The target is a DUF3445 domain-containing protein from Alphaproteobacteria.

Target sequence: MTTPLQKTLPYDPVAQRALPGIQPLPPEEWLITDEAYEGQMALRDTLLADHRDKVLALDESAREAALELLDLVLEQAYPGAADSVTRPDGVTVPIDRDDPLGTIGRLIQEDVNILQKQGDEHVLTGGVMCFPASWTLSEKFMRPMVRIHKPVTVYDENIAKRVQRLFDGIRAGKPLWRFNVLGYHDPALHQPRTEDAPRNKKSPEPAGYLRSERQVMMRLPRTGAVAFIIHTYVIARKDAPPGALDT

Starting minibinder: SEEEKLYNEYVEEIEEAASKMTLKEFKKAWKDYKVEEEYFFGAGSEKFNKLKEIYEKKKEKVKKRE

The two are predicted to dock like this:
Amino acid sequence: MTTPLQKTLPYDPVAQRALPGIQPLPPEEWLITDEAYEGQMALRDTLLADHRDKVLALDESAREAALELLDLVLEQAYPGAADSVTRPDGVTVPIDRDDPLGTIGRLIQEDVNILQKQGDEHVLTGGVMCFPASWTLSEKFMRPMVRIHKPVTVYDENIAKRVQRLFDGIRAGKPLWRFNVLGYHDPALHQPRTEDAPRNKKSPEPAGYLRSERQVMMRLPRTGAVAFIIHTYVIARKDAPPGALDT
Amino acid sequence: SEEEKLYNEYVEEIEEAASKMTLKEFKKAWKDYKVEEEYFFGAGSEKFNKLKEIYEKKKEKVKKRE
Repeated sequence: MTTPLQKTLPYDPVAQRALPGIQPLPPEEWLITDEAYEGQMALRDTLLADHRDKVLALDESAREAALELLDLVLEQAYPGAADSVTRPDGVTVPIDRDDPLGTIGRLIQEDVNILQKQGDEHVLTGGVMCFPASWTLSEKFMRPMVRIHKPVTVYDENIAKRVQRLFDGIRAGKPLWRFNVLGYHDPALHQPRTEDAPRNKKSPEPAGYLRSERQVMMRLPRTGAVAFIIHTYVIARKDAPPGALDT
Repeated sequence: SEEEKLYNEYVEEIEEAASKMTLKEFKKAWKDYKVEEEYFFGAGSEKFNKLKEIYEKKKEKVKKRE
């Protein structure tokens, strides 16, 4: 089975280097269906069926937020849905309100995380993360979402504070988005890695793939939780925008 | 108030950044802070305009230091 790849990004990662890292998102644009849908959803179905404990976690405190998020997904992507939906790839998925994150995970290409404020920090209290890049859900579950490497500059020292400030202040109906871009040798979508596992950075060859996450941050209006929503792109180097993998 | 606390945090962070960063770094940081400030206070608001004035003043100090 070949890794499902996209051929384009919905943003220009080279031109965007001159722009702010985080930007307002039109509220209707938080979900995307792209040409990799069928392949990505087949993999998500397999991961949820065979490796559920690796990709899905839900604390009981987040159940109402997960149900709200499922409602928003259905309103946006499947208007008029009742007991089941038929996906763009022809697969019929039952809507299981006893398993809201498992249902979401079978409906959209995006990974979702639910963040709830505990004290002064937002904690990941639920999520379906089929496509992690070099981290694991088990290491992040029930922990503050913001984790920063030791800073080099003043703004690096403030990154955690700034992210927490955004989680605190983001308003319903006014989502924000950003993206990242990294070079990868392995195109696999599911790449969990523990914090203590060393990265293999000794490859002398240029990375063969561009991996990009489109990250959306939005306030759930009923419960007040923050949803952190990730659309993963993997693009062969030959198809990547010129200069996108230059440092 | 919550809004006033947020404003004071941005003032403090702009001033700290100006004292420590190169001009290039400071201008790059402002691009991101501007989006946040416009989001929280409103584009063209009194608080945003005050923060922009602080940035412009500090930018000239950073430039002269280099």

All structures and binding outcomes here are computed predictions, not assay results.

The first step pairs Glu9Tyr with Glu13Leu in the binder's first helix, and our model suggests that this greatly hinders recognition of the target. Both glutamates form salt bridges with target Arg165, and Glu13 also pairs with target Lys161. Tyr9 and Leu13 rest against target Arg165 and Arg162 respectively, but neither offers a countercharge, which this basic patch probably needs. The starting design remains the baseline.

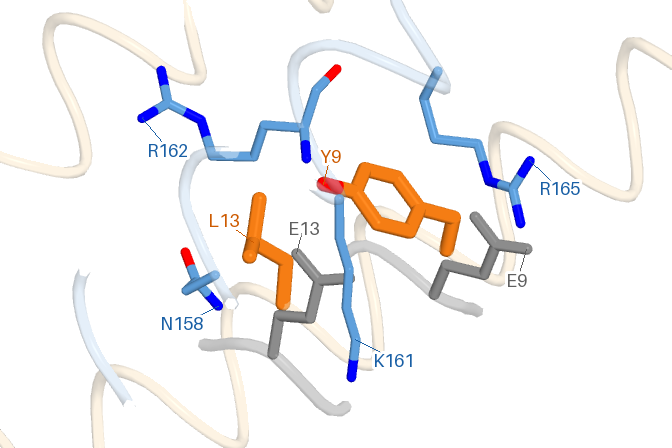
Glu9Tyr and Glu13Leu, with old side chains gray, new ones orange, and target Asn158, Lys161, Arg162 and Arg165 blue. The close-ups each come from a single predicted structure, whose polar contacts are dashed; the text counts only contacts that most of the models share.

For Ala29Gln with Val35Pro, in the second helix, we compute tighter binding. Both sites actually lose contact: Gln29 only grazes target Tyr155, and Pro35 brushes target Ile22 where valine sat against Pro20 and Ile22. Elsewhere, binder Glu13 meets target Asn158 and binder Asp32 gains a backbone hydrogen bond with target Arg162, although binder Glu36 loses its salt bridge to target Arg165. The benefit may therefore be indirect. Both mutations are carried forward.

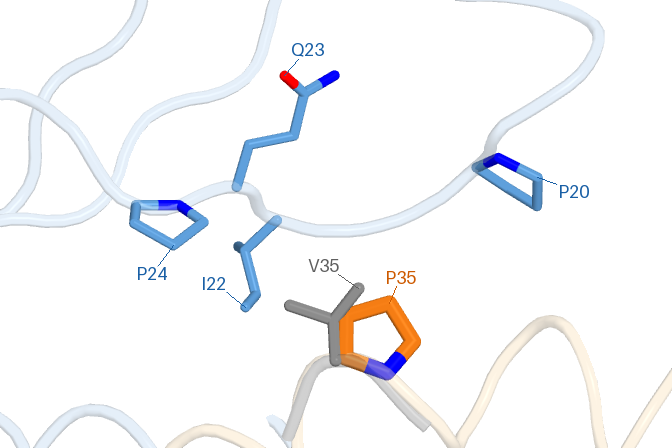
Val35Pro beside target Pro20, Ile22, Gln23 and Pro24.

Relative to that baseline, Glu16Arg with Phe40Leu is predicted to bind better. Glu16, in the first helix, sits near the similarly negative target Glu157, and arginine turns that likely repulsion into a salt bridge. In the second helix, Leu40 covers target Arg165, Leu166 and Gly169 as phenylalanine did, while binder Tyr39 gains packing against target Arg171. The charge reversal is a plausible cause but is never tested alone. Both mutations join the baseline.

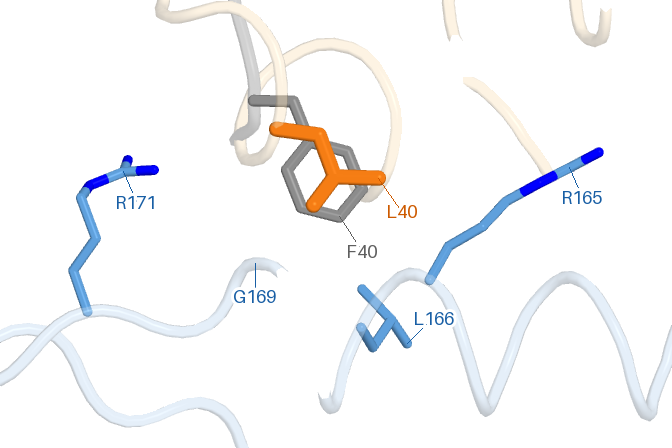
Phe40Leu with target Arg165, Leu166, Gly169 and Arg171.

Next we evaluate Pro35Val with Tyr39Met, which badly hurts predicted binding. In the baseline, Pro35 now nestles against target Pro20 and Ile22. Tyr39 lies against target Ile170, Arg171, Lys174 and Leu176 and hydrogen bonds to the backbone of that loop. The variant cannot be placed reliably and is dropped. Since valine was tolerated in the starting design, suspicion falls on methionine, which lacks both ring and hydroxyl.

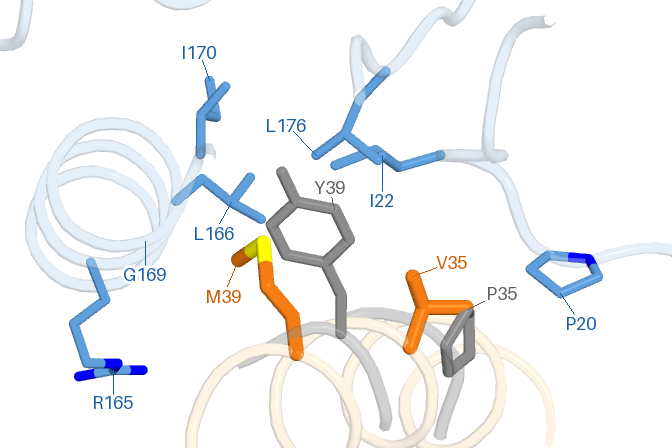
Pro35Val and Tyr39Met near target Pro20, Ile22, Ile170 and Leu176.

Asp32Ser with Phe41Leu, both in the second helix, is a predicted impairment. Asp32 has a salt bridge and a backbone hydrogen bond with target Arg162, whereas neutral serine only skims target Pro20 and Gly21. Binder Glu13 and Glu37 pair with the arginine instead, apparently without making up the loss. Position 41 makes no lasting target contact either way. The baseline stands.

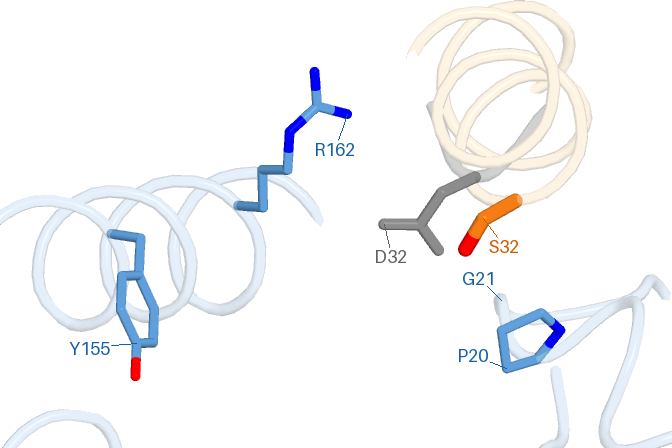
Asp32Ser among target Pro20, Gly21, Tyr155 and Arg162.

In the presence of Trp30Tyr and Ile54Val, modelled binding appears greatly diminished. Neither original residue, in the second and third helices respectively, touches the target consistently, yet the variant has no dependable binding position. The contacts don't explain this, though smaller side chains might loosen the binder's own fold. Neither mutation is kept.

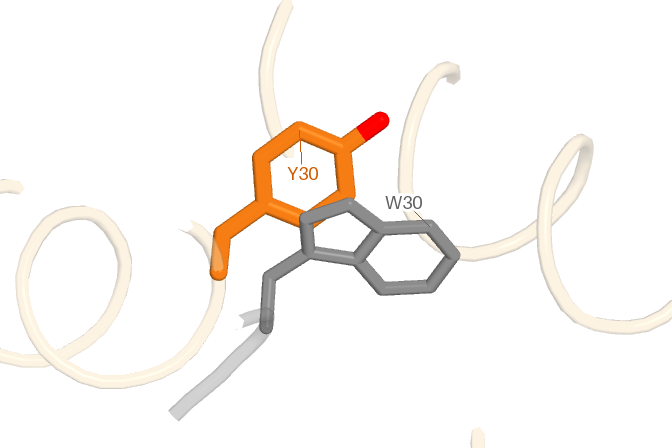
Trp30Tyr, with the variant overlaid on the baseline pose.

Our model suggests that Leu6Val with Lys31His hinders recognition. Val6, in the first helix, still touches target Arg165 as leucine did, while His31, in the second, gives up a faint contact with target Pro20. However, the binder shifts, breaking Asp32's salt bridge to target Arg162 and separating Leu40 from target Gly169. Those knock-on losses may be the real cost, and the pair is set aside.

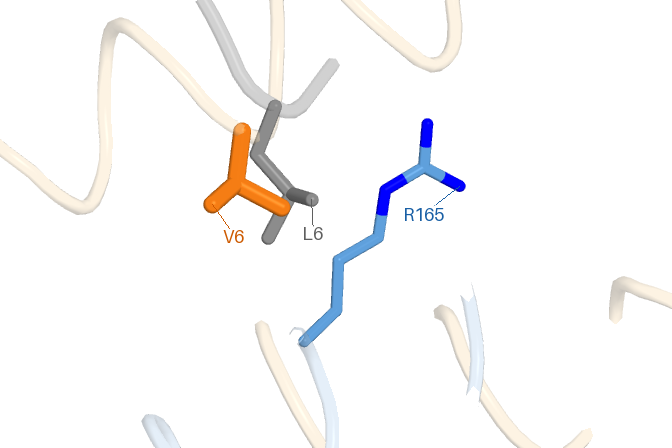
Leu6Val next to target Arg165.

Computed for Gln29Val with Tyr39Met: far weaker binding, so the baseline holds. Gln29 has only a glancing contact with target Tyr155 to lose, whereas Tyr39 grips the target loop around Arg171. As in the earlier methionine variant, no convincing complex emerges, which points to the shared loss of tyrosine.

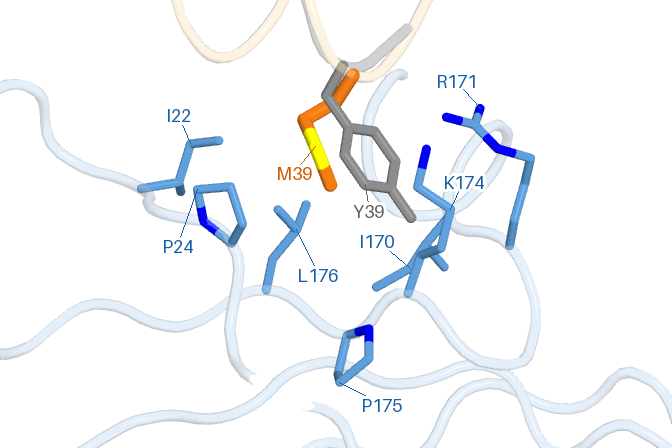
Tyr39Met overlaid on the baseline pose, near target Ile170, Arg171, Lys174 and Leu176.

Compared with the baseline, Asp32Leu with Tyr39Asn is expected to bind far worse. Leucine cannot replace aspartate's salt bridge to target Arg162. Asparagine can hydrogen bond, but is probably too short to fill tyrosine's place against target Ile170 and Leu176. The variant's placement is too uncertain to confirm either idea, and it is discarded.

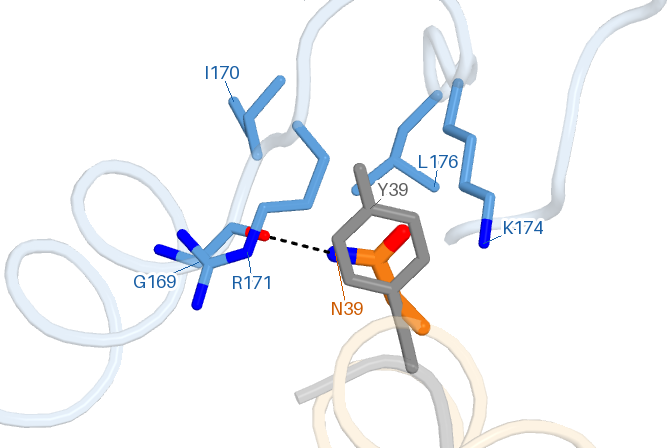
Tyr39Asn with target Gly169, Ile170, Arg171, Lys174 and Leu176.

We then evaluate Glu9Val with Tyr10Trp, which severely hurts computed binding. These first-helix neighbours both hold target Arg165, Glu9 by charge and Tyr10 by packing. Valine removes the charge and tryptophan may crowd the site, though there is no trustworthy structure to inspect. The baseline is unchanged.

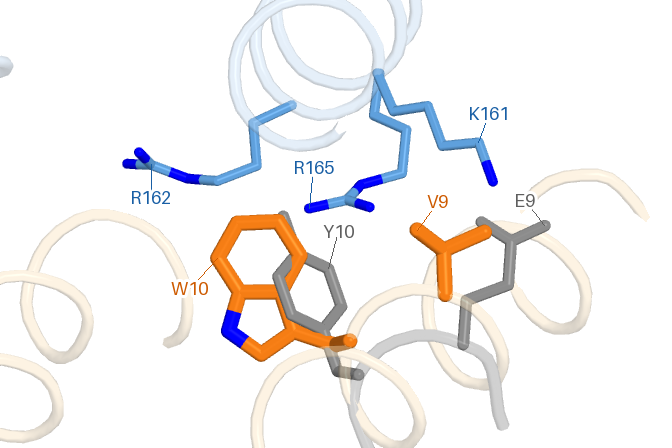
Glu9Val and Tyr10Trp beside target Lys161, Arg162 and Arg165.

Met21Trp with Tyr39Leu comes out as a large predicted impairment. Met21, in a binder loop, has no persistent target contact in the baseline. Leucine keeps position 39 hydrophobic, but its side chain cannot hydrogen bond to the backbone of target Arg171 and Lys174. That may be why the model settles on no clear arrangement. Both mutations are dropped.

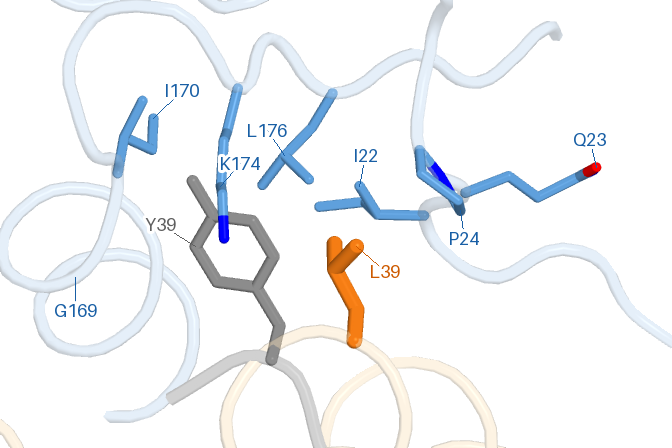
Tyr39Leu near target Ile22, Ile170, Lys174 and Leu176.

With Glu9Asp and Glu13Asp present, predicted binding appears diminished. Each side chain keeps its charge but is a carbon shorter. Asp13 still pairs with target Arg165 and adds target Lys161, though it no longer lies against target Asn158. Asp9 hardly reaches the arginine, and binder Leu40 also loses touch with it. Reach seems to matter alongside charge, and the glutamates stay.

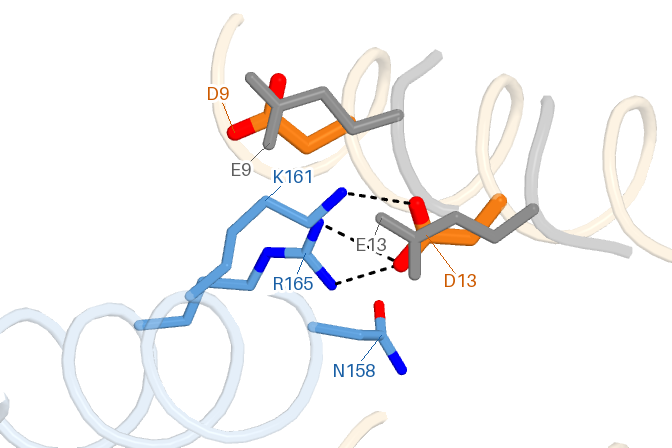
Glu9Asp and Glu13Asp with target Asn158, Lys161 and Arg165.

The model suggests that Tyr10Glu with Asp32Ile strongly hinders recognition. The step removes the ring lying against target Arg165 and the carboxylate paired with target Arg162. A new acid near those arginines apparently cannot compensate, and no reliable binding mode is found. The baseline is retained.

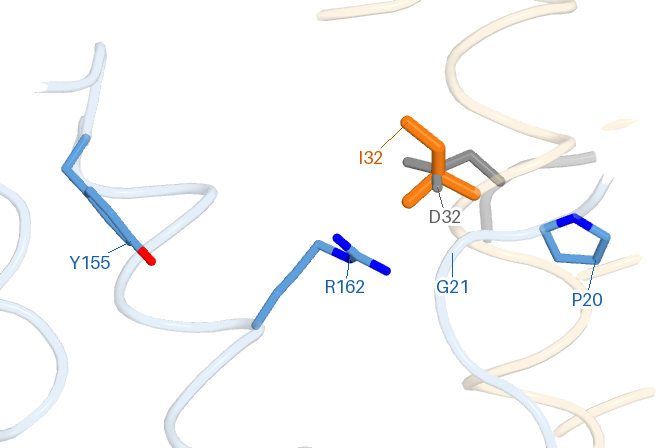
Asp32Ile near target Pro20, Gly21, Tyr155 and Arg162.

For Gln29Phe with Tyr33Phe, computed binding is far weaker. Tyr33, in the second helix, leans on target Arg162 and hydrogen bonds to target Asn158. Phenylalanine keeps the ring but lacks the hydroxyl, while Phe29 adds bulk where glutamine only brushed target Tyr155. Either could explain why the complex is poorly defined, and neither is kept.

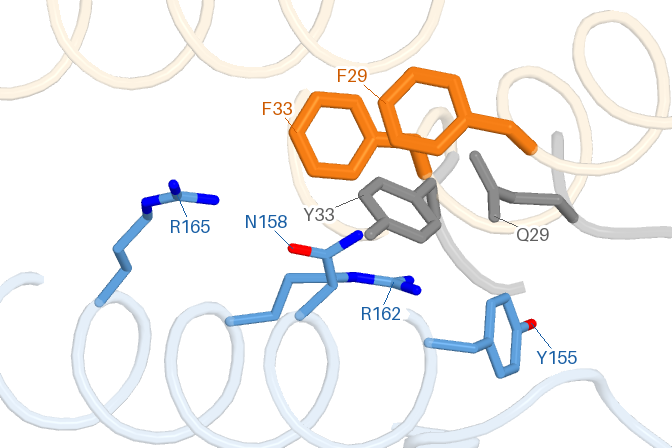
Gln29Phe and Tyr33Phe with target Tyr155, Asn158, Arg162 and Arg165.

Relative to the baseline, Lys31Ala with Glu36Leu is predicted to bind far worse. Ala31 loses a marginal contact with target Pro20. Leu36, in the second helix, still touches target Ile22 and gains target Leu166 and Leu176, but forfeits the salt bridge to target Arg162. The binder shifts, its Asp32 loses the bridge to that same arginine, and its Tyr39 leaves target Ile170. Extra hydrophobic contact seems a poor trade here, and the pair is rejected.

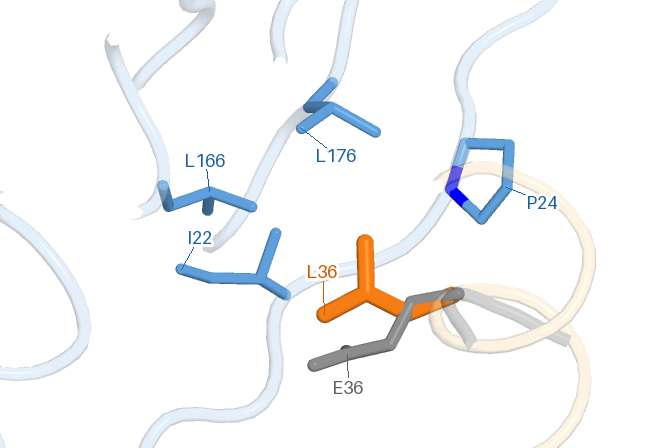
Glu36Leu near target Ile22, Pro24, Leu166 and Leu176, with the old binder overlaid on the new pose.

We evaluate Met21Tyr with Tyr39Val, which sharply hurts modelled binding. Position 21 remains off the interface. In a shifted complex, Val39 touches target Ile22, Pro24 and Leu176 but has none of tyrosine's hydrogen bonds to the target loop. A new salt bridge from binder Glu3 to target Arg171 appears insufficient to offset this, and the baseline stays.

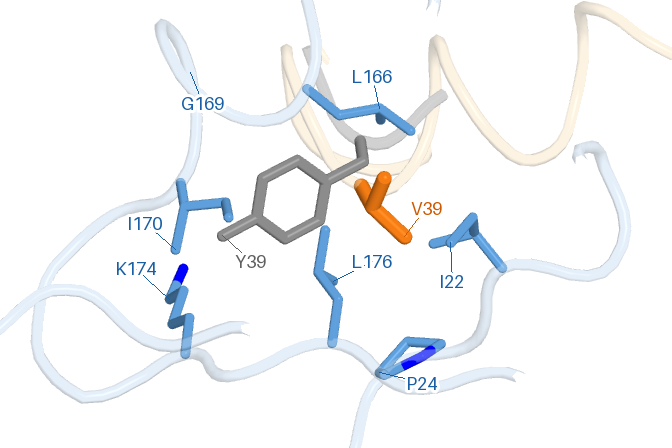
Tyr39Val among target Ile22, Pro24, Ile170, Lys174 and Leu176.

The best design overall carries Glu16Arg, Ala29Gln, Val35Pro and Phe40Leu. It is predicted to bind far better than the start, with a confidently modelled interface.

Final sequence: SEEEKLYNEYVEEIERAASKMTLKEFKKQWKDYKPEEEYLFGAGSEKFNKLKEIYEKKKEKVKKRE

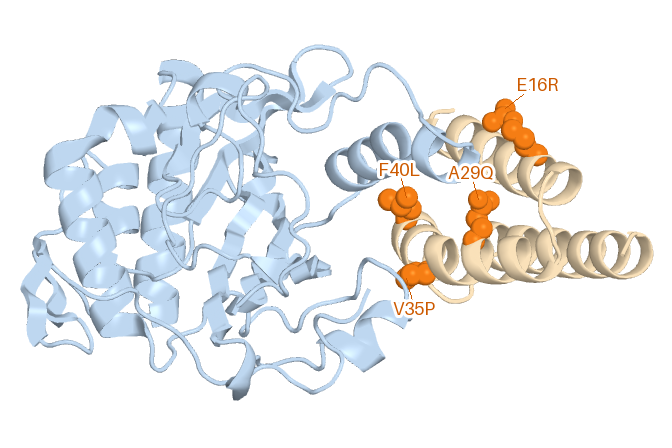
The final complex, with the target pale blue, the binder pale orange, and side chains changed from the start as orange spheres.

Because mutations came in pairs, each position's needs are inferred. The predictions favor acidic binder residues facing target Arg162 and Arg165: Asp32 and Glu36 for the former, and the long-reaching Glu9 and Glu13 for the latter. Opposite target Glu157 they favor a positive charge, as in binder Arg16. They also favor binder tyrosines that both pack and hydrogen bond, most clearly Tyr39 against the target loop from Ile170 to Lys174, and probably Tyr33 by target Asn158. Binder Leu6, Tyr10 and Leu40 supply packing around target Arg165, while compact Pro35 fits against target Pro20 and Ile22. In the binder, the predictions argue against neutralizing or shortening the interface acids, replacing Tyr39 with a nonaromatic residue, and shrinking Trp30 and Ile54 together, even though those two lie outside the interface.